Mutations in a minibinder against Pseudomonas methionyl-tRNA formyltransferase

The starting design was an 85-residue minibinder that laid two helices and an adjoining loop against a mostly loop-covered surface of Pseudomonas methionyl-tRNA formyltransferase, possibly a single domain of it. All structures and binding effects described here came from computed models of the complex, not from measurements.

Target sequence: MVYKQIIPAQDWYFVHPSAREGGDPVAYQLVCWAVREADGKDEIVGLIAPGLSDGKGITTVPPVQGRYLHREQLTEAELKVVSKR

Starting binder sequence: MLKRLIIIVKDESKKKIRRWKEWLEELLDAIFPGNENGYIESIYIFKEGSIYKVRAEVLSEDIEDLIEVLEMLQSYKAVESIEIN

Backbone model:
Amino acid sequence: MVYKQIIPAQDWYFVHPSAREGGDPVAYQLVCWAVREADGKDEIVGLIAPGLSDGKGITTVPPVQGRYLHREQLTEAELKVVSKR
Amino acid sequence: MLKRLIIIVKDESKKKIRRWKEWLEELLDAIFPGNENGYIESIYIFKEGSIYKVRAEVLSEDIEDLIEVLEMLQSYKAVESIEIN
Repeated sequence: MVYKQIIPAQDWYFVHPSAREGGDPVAYQLVCWAVREADGKDEIVGLIAPGLSDGKGITTVPPVQGRYLHREQLTEAELKVVSKR
Repeated sequence: MLKRLIIIVKDESKKKIRRWKEWLEELLDAIFPGNENGYIESIYIFKEGSIYKVRAEVLSEDIEDLIEVLEMLQSYKAVESIEIN
């Protein structure tokens, strides 16, 4: 993946609901924003470190419908999930 | 002991299933980079009727990492099945 620009992200998260009924939301903290060309236009995408227990590796956000939220916008349930990590 | 993680993702959209294959490959390469921790044995798209699917297989001796991936991916509706053998 070739990125045109990497932009610092502080206290930003990608959040989506769980597929499990009654399940906790899924939330990832962004390590940075990245700019890439998609469909002839520049787009900004969040990068996350999904490397589970040891935090290694960087990917784009999961390919599901979700929202980019600042820490101040997180619900208590979302804050609890991100604090656990 | 060497174990096999098998992941099936499905979607009616060819574009969405390609995004899933790309994202799964990013995720699995980050966790199982082709050393003693494990590796992607195969990952490919196929079609059953009108449904597009991704099949990914990971081979690893690290049962803890395989279980963590399994538990993570159960949060996604698109995941049709996931198992460790």

On the binder's first helix, W20 rested on target P63 and V64, while W23 covered target V61 to P63 and hydrogen-bonded to the T60 backbone. Binder E26 also bonded to target T60, and binder L27, A30 and I31 met target P50, G57 and L52, respectively. From the second helix, E68 reached target L52 and S53, M72 touched target Y28, and S75 bonded to target A19. Binder Y76 followed in a loop, beside target H16, Y28, P62 and V64. Mutations always refer to the binder, and this design served as the initial lead.

The first mutant combined R19T, W20L, E26H and D65L. W20 and E26 had held the target's T59 to V64 stretch, whereas R19 and D65 had only grazed target P63 and L52. The result was a large predicted loss, with no reliable binding arrangement. Removing a broad aromatic ring and a hydrogen-bonding carboxylate together could explain this, although no single mutation could be blamed.

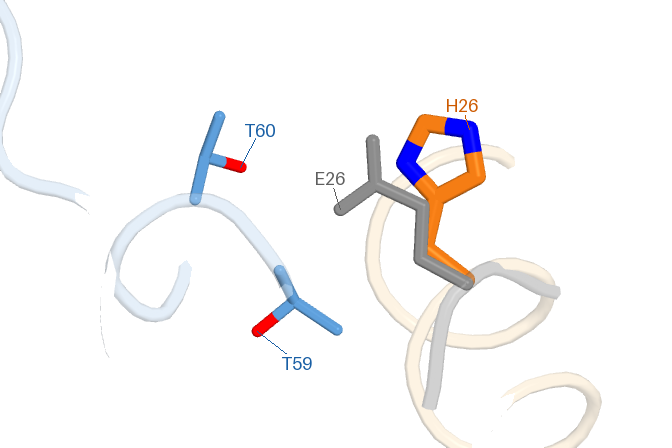
E26H overlaid on the starting pose near target T59 and T60, with the old side chain gray, the new one orange and target residues blue. These views use one predicted model apiece and draw its polar contacts as dashes; the discussion ignores those that don't recur across predictions.

S75Q and Y76L were tested together. S75 had made a backbone hydrogen bond to target A19, and Y76 had bonded to target H16 and Y28 while touching P62 and V64. Computed binding went up, and this mutant became the current lead. Q75 kept the backbone bond and reached target V26, L76 retained contact with target P62, and binder E26 gained a bond to target T59. The longer glutamine may have added useful surface, or leucine may have fitted more easily. Either way, the tyrosine's hydrogen bonds appeared dispensable.

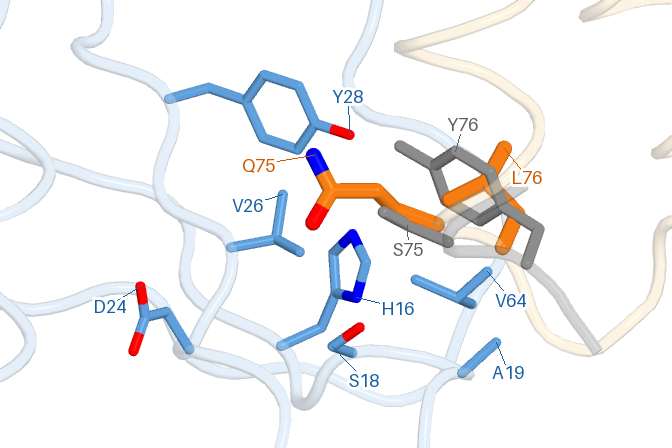
Y76L and S75Q with target H16, A19, V26, Y28 and V64.

Next came L27S, D65I, V69L and Q75E. In the current lead, L27 lay against target P50, D65 formed a salt bridge with target K56, V69 brushed target L52, and Q75 met target A19 and V26. The set was predicted to be strongly deleterious, and the complex could not be modelled with confidence. Giving up both a nonpolar contact and a charge pair was a plausible cause.

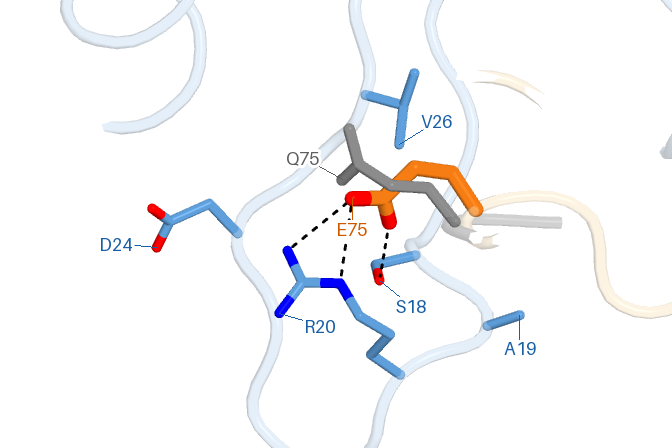
Q75E near target S18, A19, R20, D24 and V26.

Q74M replaced a second-helix glutamine that had only slight contact with target A19. Computed binding fell sharply, leaving no dependable pose. So faint a contact did not explain the result, though a polar side chain may suit this edge of the site.

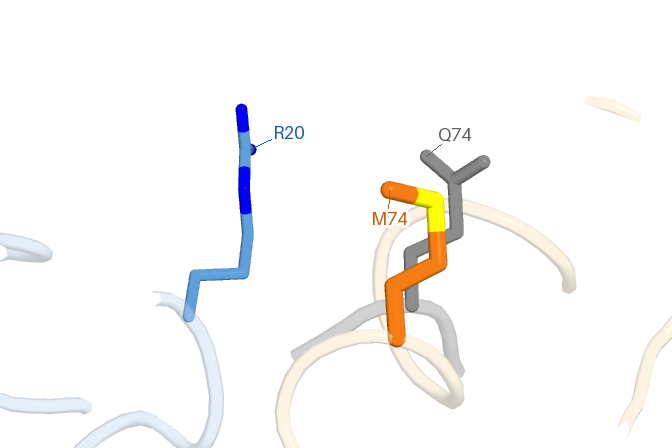
Q74M beside target R20.

L76I changed the branching of the loop leucine resting on target P62. It was predicted to be neutral, so leucine stayed. Isoleucine touched the same proline, suggesting that either aliphatic shape could serve here.

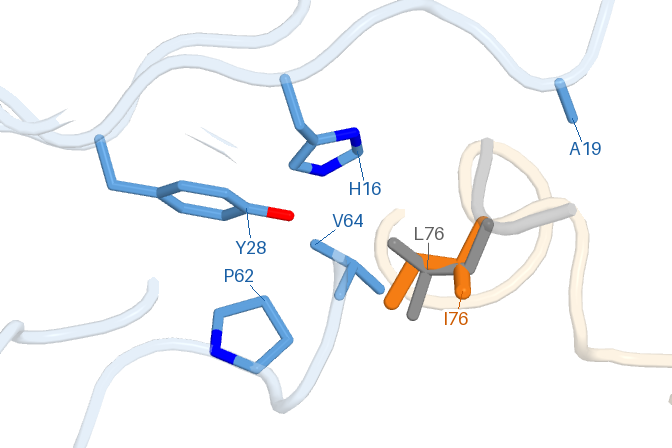
L76I among target H16, A19, Y28, P62 and V64.

Another mutant carried W23Y, D65H, Q75Y and K77L. W23 had covered target V61 to P63 and bonded to the T60 and V61 backbone. D65 had paired with target K56, Q75 had met target A19 and V26, and K77 had skimmed that alanine. A large predicted loss followed, with no credible complex. Tyrosine probably could not match the indole's footprint and bonding geometry, but the other mutations may have contributed.

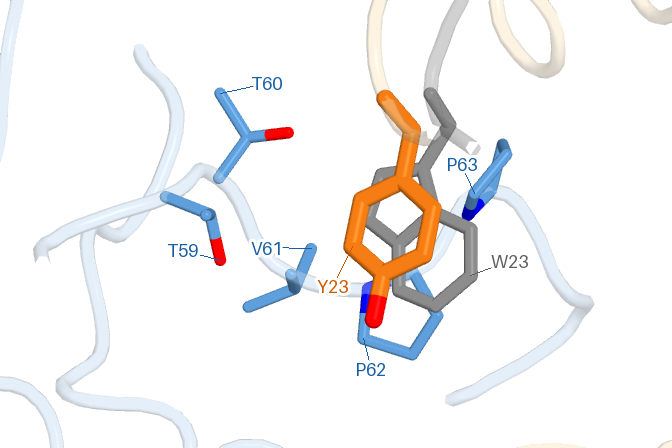
W23Y against target residues T59 to P63.

W20V and V69E altered the tryptophan on target P63 and V64 and a valine just within reach of target L52. Computed binding dropped steeply, and the binder's placement became uncertain. Valine offers far less surface than tryptophan, and a new charge near a leucine could also have been costly.

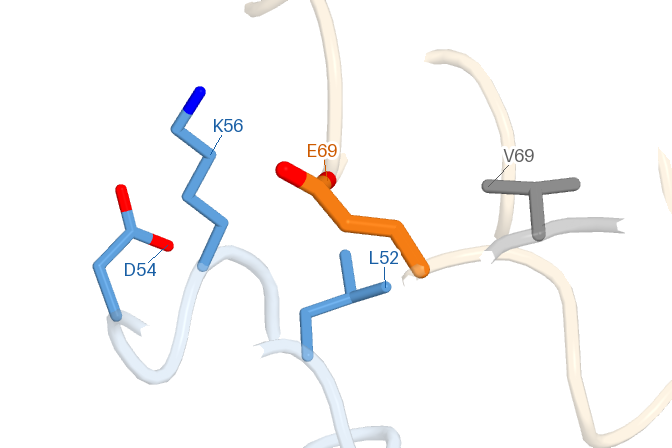
V69E overlaid on the current lead's pose near target L52, D54 and K56.

E68S shortened a glutamate that lay against target L52 and hydrogen-bonded to both the backbone and side chain of S53. The prediction was essentially unchanged, and glutamate was retained. Serine lost those bonds and only grazed the leucine. Exposed hydrogen bonds compete with water, which may be why these were worth little.

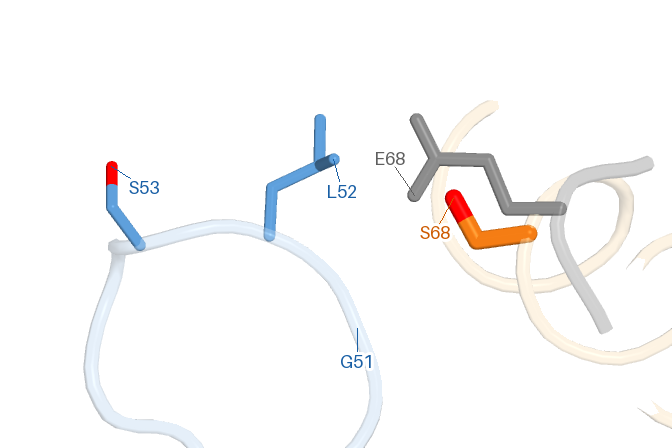
E68S beside target G51, L52 and S53.

A78P changed a loop alanine that had no consistent target contact. It was predicted to be beneficial and entered the current lead. The proline settled against target V64, which binder W20 left while gaining a bond to the target P63 backbone. Binder Q74 bonded to target R20 and binder L76 reached target H16, although the salt bridge from binder D65 disappeared. Proline probably supplied a small nonpolar surface while stiffening the loop.

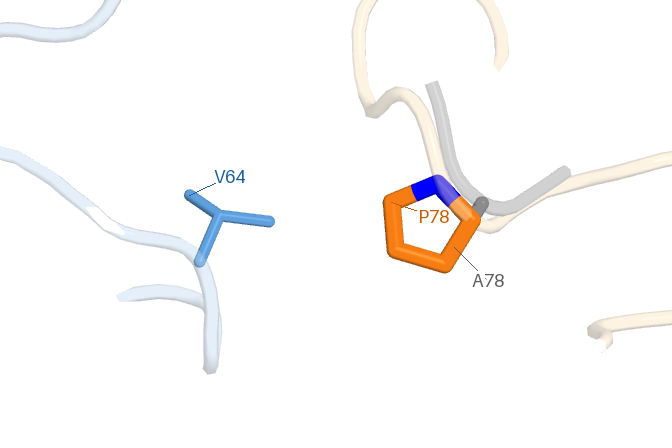
A78P next to target V64.

L27I, E68D, Q75N and L76Q were then combined. L27 had touched target P50, E68 now only brushed target L52, Q75 had met target A19 and V26, and L76 had nestled among target H16, P62 and V64. The combination was predicted to be highly deleterious and gave no trustworthy pose. A polar amide in the leucine's largely nonpolar niche was one likely cost, and the shorter reach of N75 another.

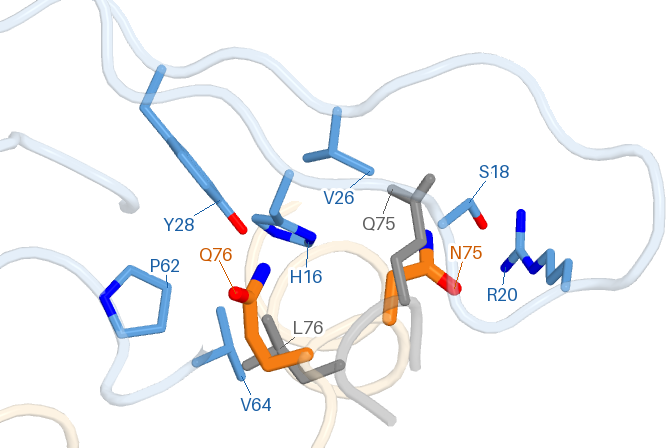
L76Q and Q75N overlaid on the current lead's pose near target H16, V26, Y28, P62 and V64.

The next mutant contained R19P, P33E, E71D and P78A. R19 and E71 had lightly touched target P63 and R20, respectively, P33 had no regular partner, and P78 had rested on target V64. Computed binding went far down, without a well-defined complex. Besides undoing A78P, the set put a proline into the first helix, where it may have disturbed the neighboring tryptophans.

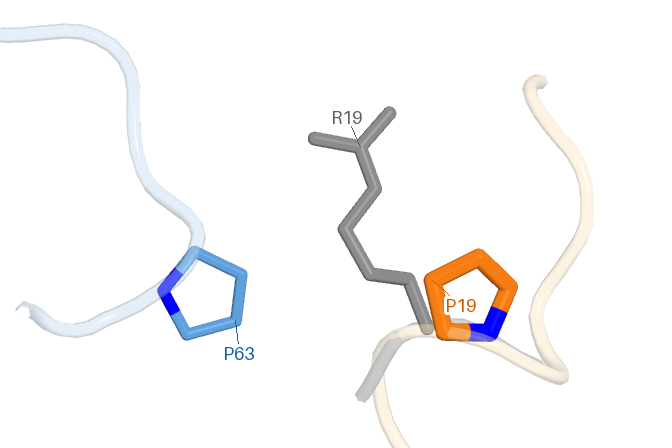
R19P overlaid on the current lead's pose near target P63.

W23F, E26Q, E68K and I82V followed. W23 and E26 had together hydrogen-bonded along target T59 to V61, E68 had skimmed target L52, and I82 had no lasting target contact. The predicted loss was large, and no convincing pose emerged. Phenylalanine lacks the indole NH and glutamine lacks the carboxylate's charge, so the grip on that loop may have weakened.

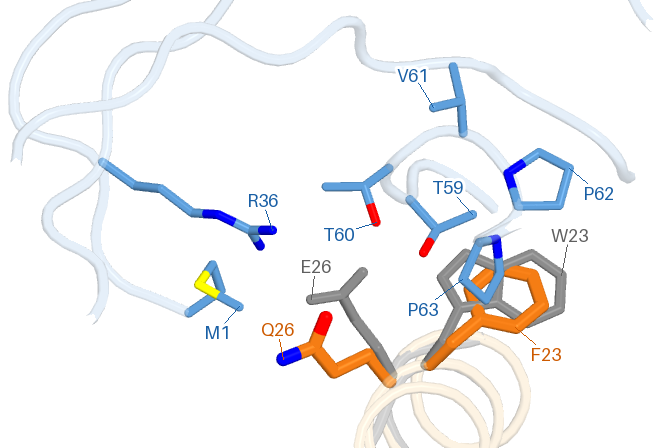
W23F and E26Q overlaid on the current lead's pose near target R36 and T59 to P63.

N37T changed a loop residue with no steady hold on the target. It was predicted to be neutral and was not carried forward. Threonine likewise found no partner, and a new salt bridge between binder E71 and target R20 brought no evident benefit.

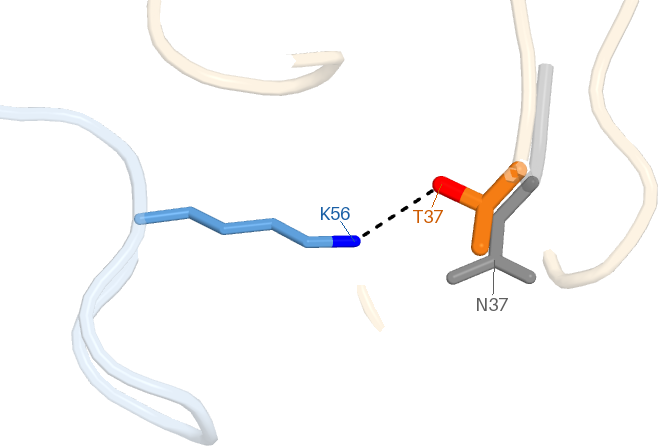
N37T with target K56.

P33L replaced another loop residue that lacked a regular target contact. Computed binding stayed about level, and the current lead kept its proline. The leucine did not engage the target either, which probably accounted for the lack of effect.

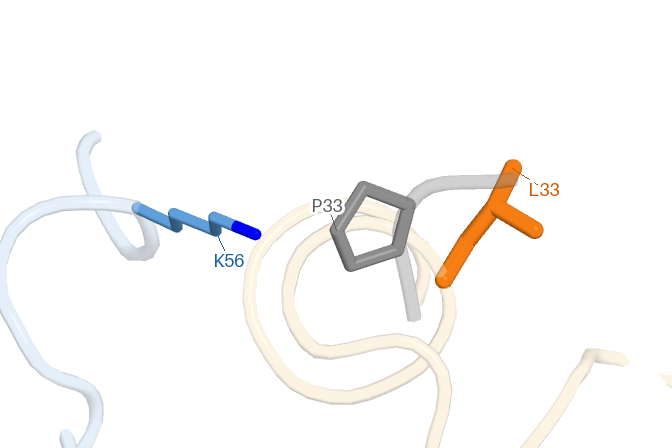
P33L with target K56.

A30P, E68H, E71D and M72R came as a group. A30 had sat against target G57, E68 and E71 had grazed target L52 and R20, and M72 had lain on target Y28 and P50. This produced a severe predicted loss, with the pose left unresolved. Proline may have distorted the first helix, while arginine would have brought charge into a largely nonpolar contact.

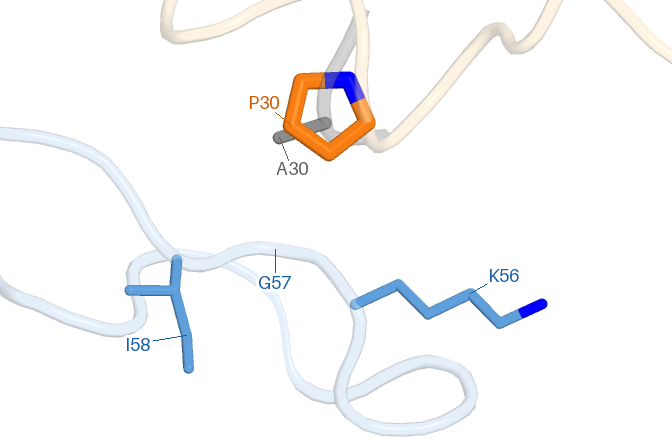
A30P overlaid on the current lead's pose near target K56, G57 and I58.

W23M and E26N changed just the two residues bonded along target T59 to V61, the tryptophan also covering P62 and P63. Computed binding declined heavily, and no reliable complex remained. Methionine cannot donate the indole's hydrogen bond and asparagine is shorter than glutamate, suggesting that at least one of the original pair was important.

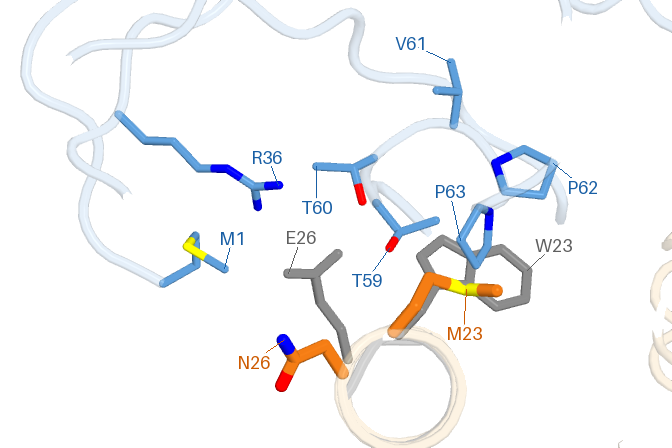
W23M and E26N overlaid on the current lead's pose near target R36 and T59 to P63.

W20S exchanged the tryptophan that lay on target P63 and bonded to its backbone. The mutation was predicted to be strongly deleterious, with no secure placement of the binder. This isolated position 20, and it agreed with the leucine and valine mutants in suggesting a need for a large ring against the target's proline.

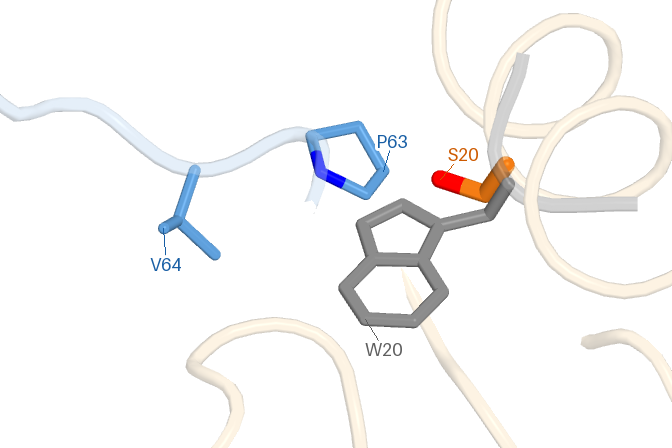
W20S overlaid on the current lead's pose near target P63 and V64.

P33L returned alongside Y44E, I63L and M72I. Of the old residues, only M72 had consistently touched the target, at Y28 and P50. The set gave a predicted gain and became the current lead. I72 only brushed target P50 and G51, and E44 and L63 made no steady contact. However, L33 now lay against target K56, binder I31 touched and backbone-bonded to that lysine, and binder A30 gained a backbone bond to target G57. Meanwhile, binder E26 and Q74 lost their bonds to target T59 and R20, and binder L76 left target H16. Closer seating against the K56 loop may have outweighed those losses. Since P33L alone had been neutral, the gain seemed to need at least one of the other mutations.

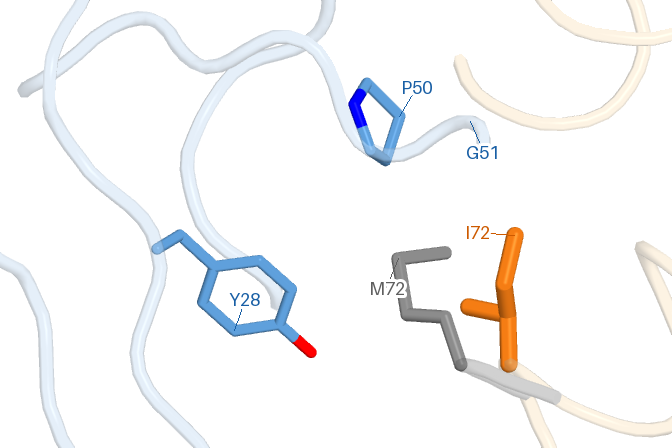
M72I near target Y28, P50 and G51.

That mutant was the best design overall, carrying P33L, Y44E, I63L, M72I, S75Q, Y76L and A78P. Its computed binding was far above that of the start, and its interface was modelled with confidence.

Final binder sequence: MLKRLIIIVKDESKKKIRRWKEWLEELLDAIFLGNENGYIESIEIFKEGSIYKVRAEVLSEDLEDLIEVLEILQQLKPVESIEIN

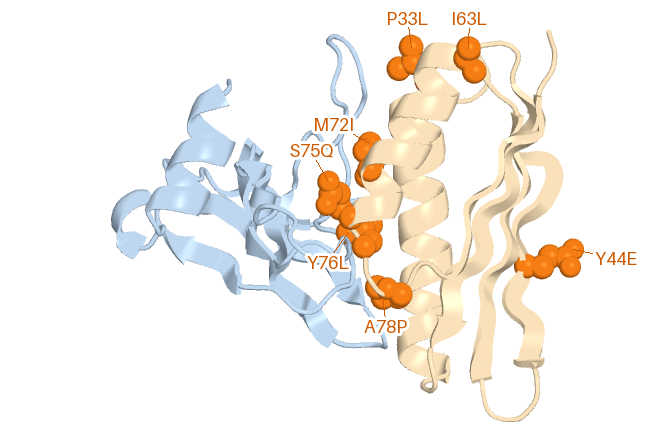
The final complex, with the target pale blue, the binder pale orange and side chains that differ from the start as orange spheres.

On this target, the predictions favored tryptophans at binder positions 20 and 23, covering target V61 to P63 and bonding to the loop's backbone, with glutamate at 26 beside target T60. The case was clearest for W20, since 23 and 26 were never changed alone. They also favored proline at 78 against target V64, leucine or isoleucine at 76 on target P62, and glutamine at 74 and 75 near target A19. The best model kept leucine at 27 on target P50 and used binder residues 30, 31 and 33 to hold target K56 and G57, though the leucine at 33 was supported only in combination. Binder position 68 tolerated serine, and extra exposed polar contacts did not reliably improve computed binding. The predictions argued against shrinking W20 or placing methionine at 74 and, less directly, against replacing W23 or E26, putting proline in the first helix, or introducing polar side chains at 27 and 72 or glutamine at 76.